# Antibody Fv variants against a DUF3992 domain-containing protein

The target was a DUF3992 domain-containing protein from Bacillales.

Target sequence: MAKLGSCCGSKTSVHDSVCQDVTLTDETPVIVWENSTPFSINGTILVENASSSTADVTLTVTSNPATPAIAAIAPGNSVSVTANNISDIQLAGEAAEVANVKISYSLNYNF

Starting heavy (HC) and light (LC) chains, each numbered sequentially: VH: EVQLVQSGAEVKKPGSSVKVSCKASGYTFRDYGISWVRQAPGQGLEWMGEIYLKIDATYYAQKFQGRVTITADESTSTAYMELSSLRSEDTAVYYCARTIGQGKKGSAYWGQGTLVTVSS VL: NFMLTQPHSVSESPGKTVTISCTRSSGKIVLYFVQWYQQRPGSAPTTVIYRFILRPSGVPDRFSGSIDSSSNSASLTISGLKTEDEADYYCQSKDYSTKVRVFGGGTKLTVL

This is the structural model for those sequences.
Amino acid sequence: MAKLGSCCGSKTSVHDSVCQDVTLTDETPVIVWENSTPFSINGTILVENASSSTADVTLTVTSNPATPAIAAIAPGNSVSVTANNISDIQLAGEAAEVANVKISYSLNYNF
Amino acid sequence: EVQLVQSGAEVKKPGSSVKVSCKASGYTFRDYGISWVRQAPGQGLEWMGEIYLKIDATYYAQKFQGRVTITADESTSTAYMELSSLRSEDTAVYYCARTIGQGKKGSAYWGQGTLVTVSS
Amino acid sequence: NFMLTQPHSVSESPGKTVTISCTRSSGKIVLYFVQWYQQRPGSAPTTVIYRFILRPSGVPDRFSGSIDSSSNSASLTISGLKTEDEADYYCQSKDYSTKVRVFGGGTKLTVL
């Protein structure tokens, strides 16, 4: 949490955080991160839907074995999600609309 | 306030065509897709196709490809579904429904349904 | 193409909880949003759940959705059943590459 929300747009964080700008033009989910390791991964995800967007964005955080965390984020709003044992992180827009999204996440690996 | 009002019930003979209208009001028509779904008596829902004016796209279920034509007239805020080569199996209630769009909470608005009866 | 399989019918007593399953035949269900529709006799369908778990405005919170990746299924759960919940329930999903929508066969819920 404390390491998120400020690194997107112009620079890459060096310490345990990833920032991406994503433009969504369709309702098809896009996987922005997926756990390909045998390790359990926990973390916090922050999504900022730009006020310039014409659509909500849907964040889906899948976790094993928990029910996915799902949030709809209107233009101009932000949502953060903390989850354990994260399998993947997905974003989806709306058909025929544009969502300009900044997504930040800080992940902890458990060995 | 959002309404989809469909044309009235029709009785048709096998081999003919039917064109059902769906007049929309209470929103900006081109900003949302319109789907067509039918339901034969005692049966489940069956998707036929949908149109998105904003991206000039129309999609059809494979079962109806070649028999169904979905169009829309933005100036009258009206969508149309035309089904040709009618058979008795096409007897059903035909619904139009508005798809999800910007800022909406997943609600689809449905027309009242149009009964089309195909009989000899 | 894919199919969505639902039980033909379920029944339960008022005040209890029922769960209706929707199993996808191919492709990972988590990649294809599932909607749930309620259709009372003689009426057009209405949306009770969209995008797996989201509830439209005006739908009671006793309606909830879930996913089970291991069985490749989505579920609609109705708690605190009321007699007015007696209806047919349909799941629906979209193939985003072909833009085709598929409905499940429907589940008749009887409240006894």
């Amino acid at each position: 949490m404390a390491k998120l929300g400020s690194c997107c747009g112009s620079k890459t964080s060096v310490h345990d955080s990833v920032c991406q700008d994503v433009t969504l033009t369709d309702e098809t989910p896009v996987i922005v991160w997926e756990n390909s390791t045998p390790f359990s991964i926990n973390g916090t995800i922050l999504v900022e839907n730009a006020s310039s967007s014409t659509a909500d964005v849907t964040l889906t955080v899948t976790s094993n074995p928990a029910t996915p965390a799902i949030a709809a984020i209107a233009p101009g709003n932000s949502v953060s999600v903390t989850a354990n044992n994260i399998s993947d992180i997905q974003l989806a827009g709306e058909a025929a609309e544009v969502a300009n999204v900044k997504i930040s996440y800080s992940l902890n690996y458990n060995f | 306030e959002v309404q989809l009002v469909q044309s009235g019930a029709e009785v048709k003979k096998p081999g003919s065509s039917v064109k059902v209208s769906c007049k929309a009001s209470g929103y900006t028509f081109r900003d949302y897709g319109i789907s067509w779904v039918r339901q034969a008596p005692g049966q489940g829902l069956e998707w036929m196709g949908e149109i998105y004016l904003k991206i000039d796209a129309t999609y059809y279920a494979q079962k109806f490809q070649g028999r169904v034509t979905i169009t829309a007239d933005e100036s009258t805020s009206t969508a149309y579904m035309e089904l040709s080569s009618l058979r008795s199996e096409d007897t059903a209630v035909y619904y139009c429904a508005r798809t999800i769009g910007q800022g909406k909470k997943g609600s689809a608005y449905w027309g009242q349904g149009t009964l089309v009866t195909v009989s000899s | 193409n894919f199919m969505l399989t639902q039980p033909h019918s379920v029944s339960e007593s008022p005040g209890k909880t029922v769960t209706i399953s929707c199993t996808r035949s191919s492709g990972k269900i988590v990649l294809y949003f599932v909607q749930w529709y309620q259709q009372r006799p003689g009426s057009a369908p209405t949306t009770v759940i969209y995008r797996f778990i989201l509830r439209p405005s005006g739908v009671p919170d006793r309606f909830s959705g879930s996913i089970d990746s291991s069985s490749n299924s989505a579920s609609l759960t109705i708690s605190g059943l009321k007699t007015e919940d007696e209806a047919d329930y349909y799941c629906q999903s979209k193939d985003y590459s072909t833009k085709v929508r598929v409905f499940g066969g429907g589940t008749k819920l009887t409240v006894l």

All structures and binding effects described here were computed, not measured.

## 1. HC lysine 54 to phenylalanine and isoleucine 100 to asparagine

This double mutation came out behind the starting design in the prediction. HC Lys54 had formed a salt bridge with target Glu97, whereas phenylalanine rested against target Ala96. HC Asn100 lost the isoleucine's marginal contact with target Glu94, and HC Tyr52 left target Ala95. Losing the charge pair was a plausible cost, although neither mutation was tested alone.

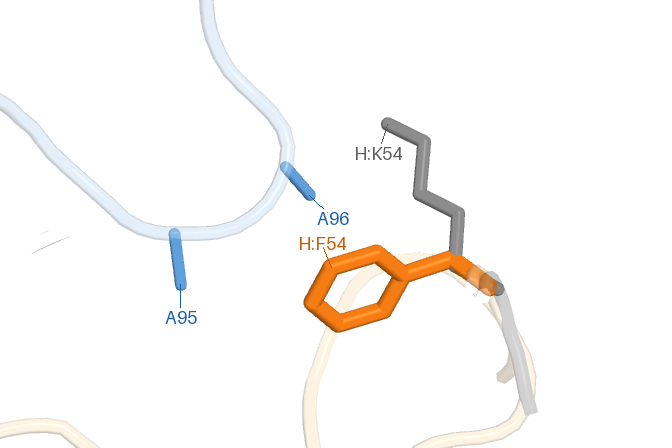
HC lysine 54 (gray) to phenylalanine (orange), with target Ala95 and Ala96 in blue. In every panel, a dashed line is a polar contact in that particular model; the description keeps to bonds found in a majority of the models.

## 2. HC tyrosine 52 to valine

Predicted binding was essentially unchanged, and the tyrosine was kept. The smaller valine gave up the ring's packing against target Ala95. Elsewhere, HC Lys104 gained a backbone hydrogen bond to target Glu94, while LC Leu31 lost contact with target Ile31.

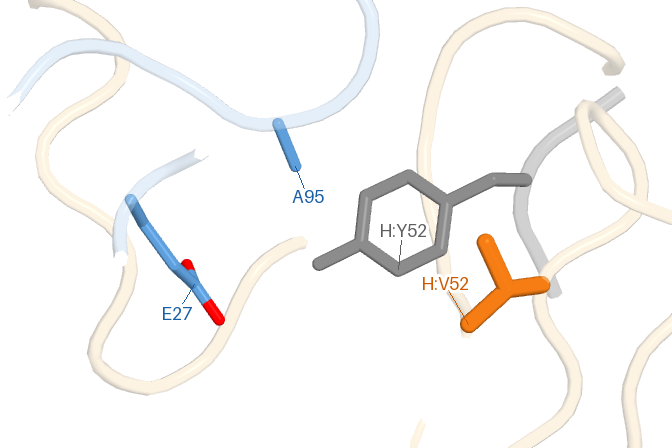
HC tyrosine 52 to valine, with target Glu27 and Ala95.

## 3. LC leucine 31 to arginine

The calculation favored this variant, which became the working design. Leucine at this CDR-L1 position had only packed against target Ile31. Arginine preserved that contact and added salt bridges to target Glu34 and Asp88. Its long aliphatic stem and positive tip probably suited a site where a hydrophobic residue lay beside acidic ones.

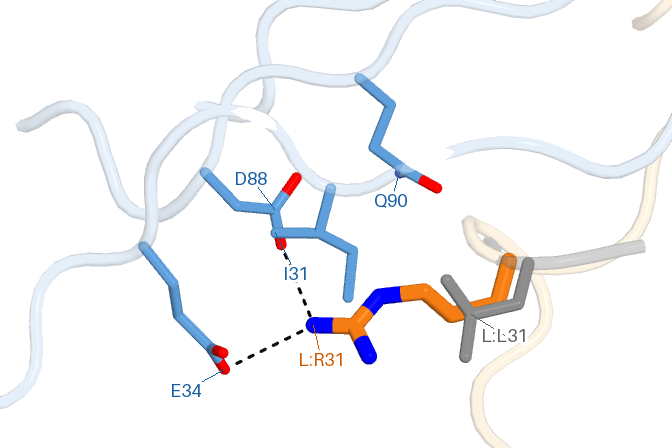
LC leucine 31 to arginine, with target Ile31, Glu34, Asp88 and Gln90.

## 4. HC glycine 103 to proline

The predicted effect was neutral, so the working design retained glycine. Glycine in this CDR-H3 position had only grazed target Thr54, Ala55 and Asp56, while proline settled against target Thr54, Ala55 and Pro75. The contacts did not explain why the added packing brought no advantage.

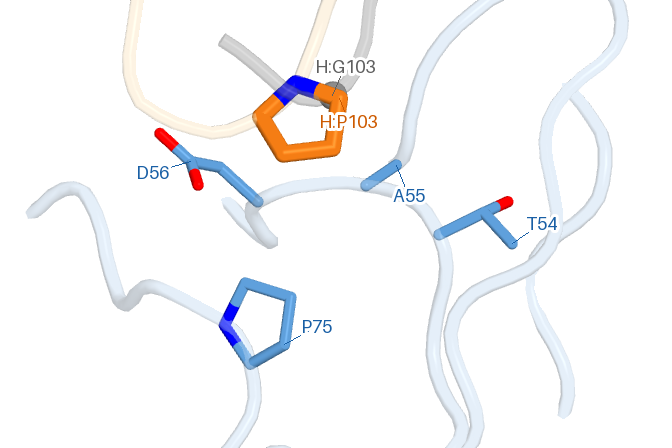
HC glycine 103 to proline, with target Thr54, Ala55, Asp56 and Pro75.

## 5. LC tyrosine 96 to lysine

This mutation was predicted to impair binding and was dropped. The CDR-L3 tyrosine had lain across target Glu27, Thr28 and Pro29. Lysine kept only the Thr28 contact and formed no salt bridge, and LC Arg51 stopped packing against target Thr58. A new backbone hydrogen bond from HC Gln102 to target Glu94 apparently did not compensate. A broad ring seemed to fit this target loop better than a flexible charged chain.

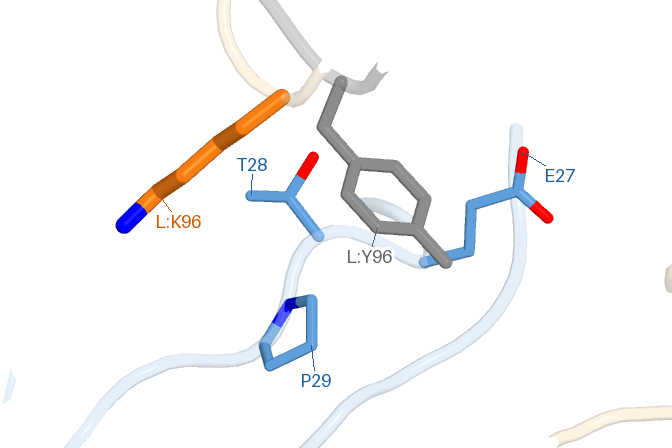
LC tyrosine 96 to lysine, with target Glu27, Thr28 and Pro29.

## 6. LC phenylalanine 52 to tyrosine and leucine 54 to phenylalanine

The pair came out ahead in the prediction, and both CDR-L2 mutations joined LC Arg31 in the working design. LC Leu54 had scarcely reached target Ala72, but phenylalanine covered Ile70, Ala71 and Ala72 along a target strand. LC Tyr52 contacted target Ile70 as its predecessor had, and LC Arg51 lost its packing against target Thr58. Wider coverage of the nonpolar strand was the likelier source of the gain, though this variant did not separate the mutations.

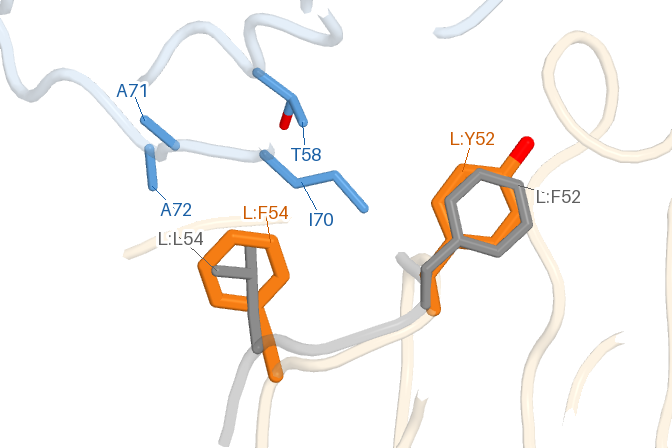
LC phenylalanine 52 to tyrosine and leucine 54 to phenylalanine, with target Thr58, Ile70, Ala71 and Ala72.

## 7. HC glutamine 102 to arginine and LC isoleucine 53 to valine

The calculation placed this variant level with the working design, and neither mutation was adopted. HC Gln102 had packed against target Asp56 and hydrogen-bonded to target Thr58. Arginine exchanged these for packing and a salt bridge with target Glu97, keeping the backbone hydrogen bond to target Glu94. LC Val53, although shorter, still reached target Ile70. Gains and losses may have balanced.

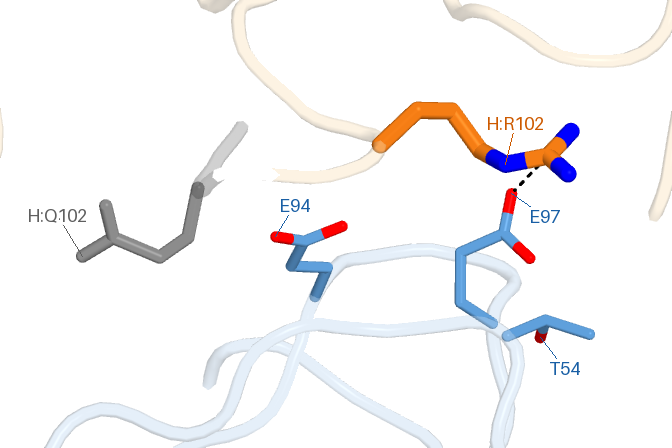
HC glutamine 102 to arginine, with target Thr54, Glu94 and Glu97.

## 8. HC isoleucine 55 to leucine

This mutation made no appreciable difference to predicted binding and was not retained. Both isomers rested against target Ala96, consistent with their similar size and hydrophobicity. Nearby in CDR-H2, HC Tyr52 gained contact with target Ala96 and a hydrogen bond to the backbone of target Ala95, without evident benefit.

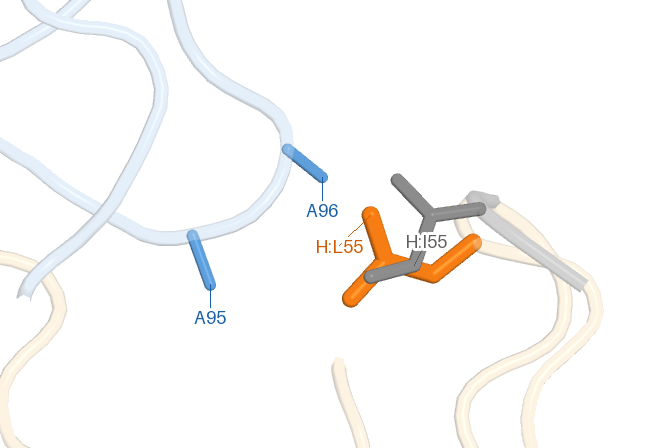
HC isoleucine 55 to leucine, with target Ala95 and Ala96.

## 9. LC lysine 94 to glutamate and tyrosine 96 to glutamate

The predicted effect was negative, and the working design stood. LC Lys94 had formed a salt bridge with target Glu27, so the mutation replaced an attraction with neighboring like charges. LC Glu96 merely brushed target Thr28, where tyrosine had spanned Glu27 to Pro29. Repulsion and lost packing could both have contributed.

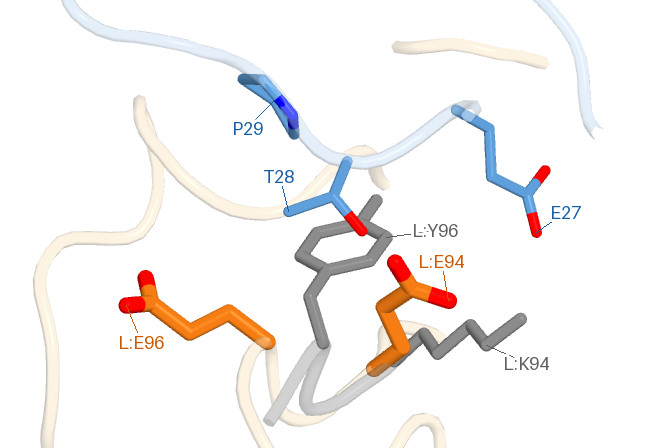
LC lysine 94 and tyrosine 96 each to glutamate, with target Glu27, Thr28 and Pro29.

## 10. HC glutamine 102 to arginine

Tested alone, this mutation was neither favored nor disfavored by the calculation, and glutamine stayed. Arginine again paired with target Glu97 at the expense of contacts with target Asp56 and Thr58, and this time the backbone hydrogen bond to target Glu94 also disappeared. The new salt bridge appeared to be worth about as much as the interactions it replaced.

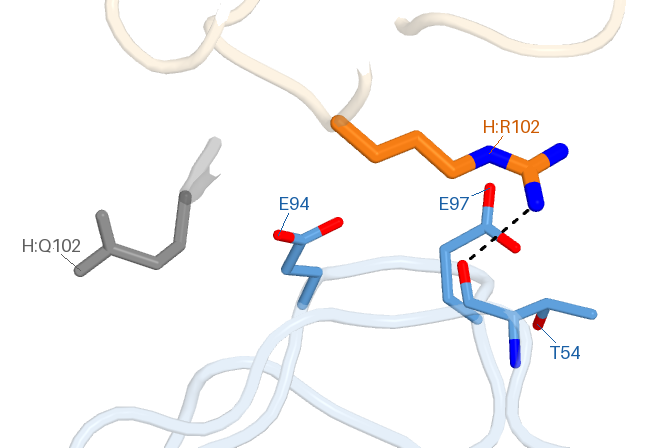
HC glutamine 102 to arginine as a single mutation, with target Thr54, Glu94 and Glu97.

## 11. LC phenylalanine 54 to valine

Valine was disfavored by the calculation and was not carried forward. It made only glancing contact with target Ala72, where the ring had covered Ile70 to Ala72, and the binder shifted on the target. LC Arg31 lost its salt bridge to target Glu34, LC Val30 its packing against target Thr62, and HC Lys54 its packing against target Ala96. New contacts linked LC Arg31 to target Pro29 and Gln90, and LC Phe33 to target Glu27. This single mutation suggested that the large ring helped hold the whole binder in position.

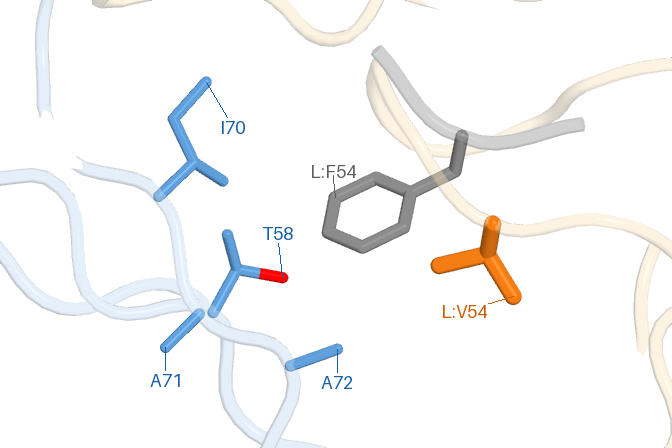
LC phenylalanine 54 to valine, with target Thr58, Ile70, Ala71 and Ala72.

## 12. HC glycine 103 to aspartate

Predicted binding stayed about the same, and glycine was again kept. Its faint contact with target Asp56 gave way to no persistent contact for aspartate. Together with the proline variant, this suggested a tolerant position that contributed little.

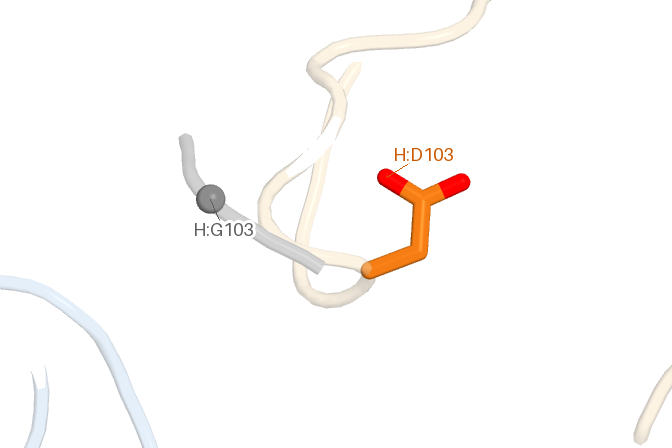
HC glycine 103 to aspartate, with no target residue near enough to be drawn.

## 13. LC arginine 51 to lysine and phenylalanine 54 to arginine

This combination came out behind in the prediction and was discarded. LC Lys51 preserved the salt bridge to target Glu94 but lacked arginine's hydrogen bonds to target Thr58 and the Gly93 backbone. LC Arg54 paired with target Asp56 and touched target Ala72, but no longer covered Ile70 or Ala71.

As in variant 11, packing against target Thr62 and Ala96 was reduced, and LC Arg31 traded target Glu34 for Pro29 and Gln90. LC Ile67 gained contact with target Ile70. The shared pattern implicated removal of the ring, although the lost hydrogen bonds may also have mattered.

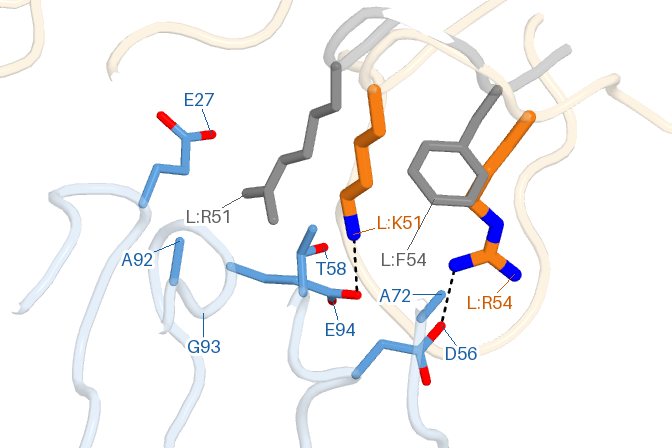
LC arginine 51 to lysine and phenylalanine 54 to arginine, with target residues including Asp56, Thr58, Ala72, Gly93 and Glu94.

## 14. LC valine 30 to glutamine

The variant drew level with the working design in the prediction, so valine remained. Glutamine maintained the packing against target Thr62 and the backbone hydrogen bond to target Gln90, and added a hydrogen bond to target Asp88. That bond may only have repaid the cost of removing water from the polar groups.

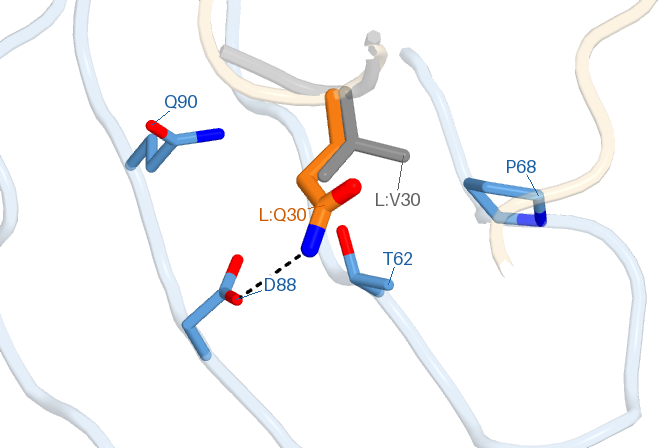
LC valine 30 to glutamine, with target Thr62, Pro68, Asp88 and Gln90.

## 15. HC lysine 105 to arginine

The calculation showed no clear preference, and lysine was retained. The CDR-H3 lysine had packed against target Glu97 and formed a salt bridge with it, whereas arginine hydrogen-bonded to the backbone of target Thr54. HC Lys54 also paired with Glu97 in the working design, which may have softened the loss.

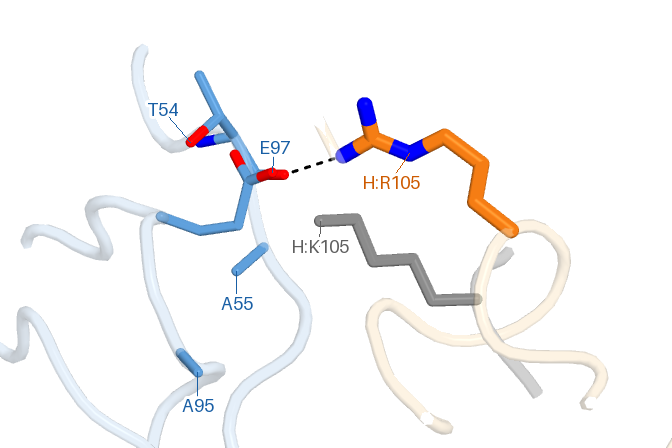
HC lysine 105 to arginine, with target Thr54, Ala55, Ala95 and Glu97.

## 16. HC tyrosine 52 to leucine

Leucine had a neutral predicted effect and was not adopted. Like valine in variant 2, it lost the packing against target Ala95 and found no lasting replacement. The ring's contact therefore seemed dispensable.

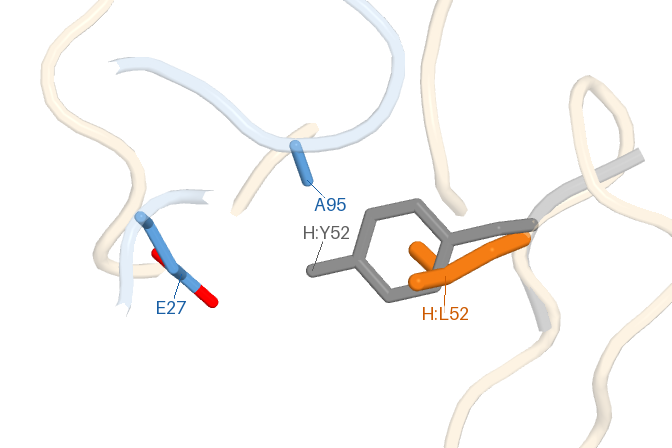
HC tyrosine 52 to leucine, with target Glu27 and Ala95.

## Final design and target preferences

Variant 6 was the best design overall. It carried LC Arg31, Tyr52 and Phe54 with an unchanged HC, came out far ahead of the start in the prediction, and had a confidently modelled interface.

Final sequences: VH: EVQLVQSGAEVKKPGSSVKVSCKASGYTFRDYGISWVRQAPGQGLEWMGEIYLKIDATYYAQKFQGRVTITADESTSTAYMELSSLRSEDTAVYYCARTIGQGKKGSAYWGQGTLVTVSS VL: NFMLTQPHSVSESPGKTVTISCTRSSGKIVRYFVQWYQQRPGSAPTTVIYRYIFRPSGVPDRFSGSIDSSSNSASLTISGLKTEDEADYYCQSKDYSTKVRVFGGGTKLTVL

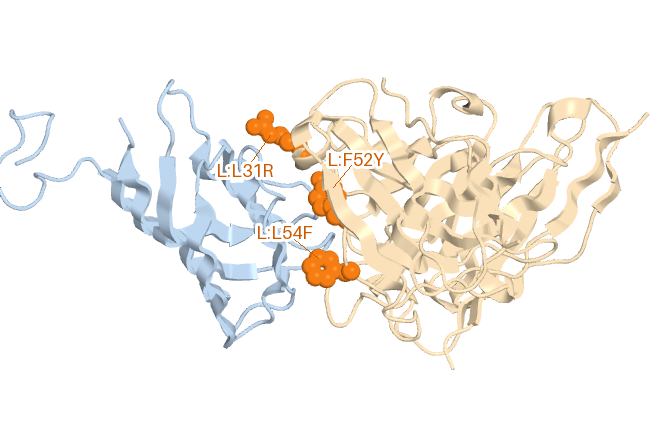
The final complex, with the target pale blue, the binder pale orange and side chains that differ from the start as orange spheres.

The predictions favored aromatic coverage of the target's nonpolar patches and positive charge beside its acidic residues, chiefly from the LC. Arginine suited LC position 31, where it engaged target Ile31, Glu34 and Asp88. Phenylalanine suited LC position 54, over target Ile70 to Ala72, and tyrosine suited LC position 96, over target Glu27 to Pro29. The calculations also supported keeping LC Arg51 near target Thr58, Gly93 and Glu94, LC Lys94 near target Glu27, and HC Lys54 near target Glu97, although each was changed only in a double mutation.

HC positions 52, 55, 102, 103 and 105 and LC positions 30 and 53 tolerated the substitutions tried, and extra contacts there brought no predicted gain. The predictions argued against replacing the LC rings at positions 54 and 96 with small or charged side chains, and against placing negative charge beside target Glu27.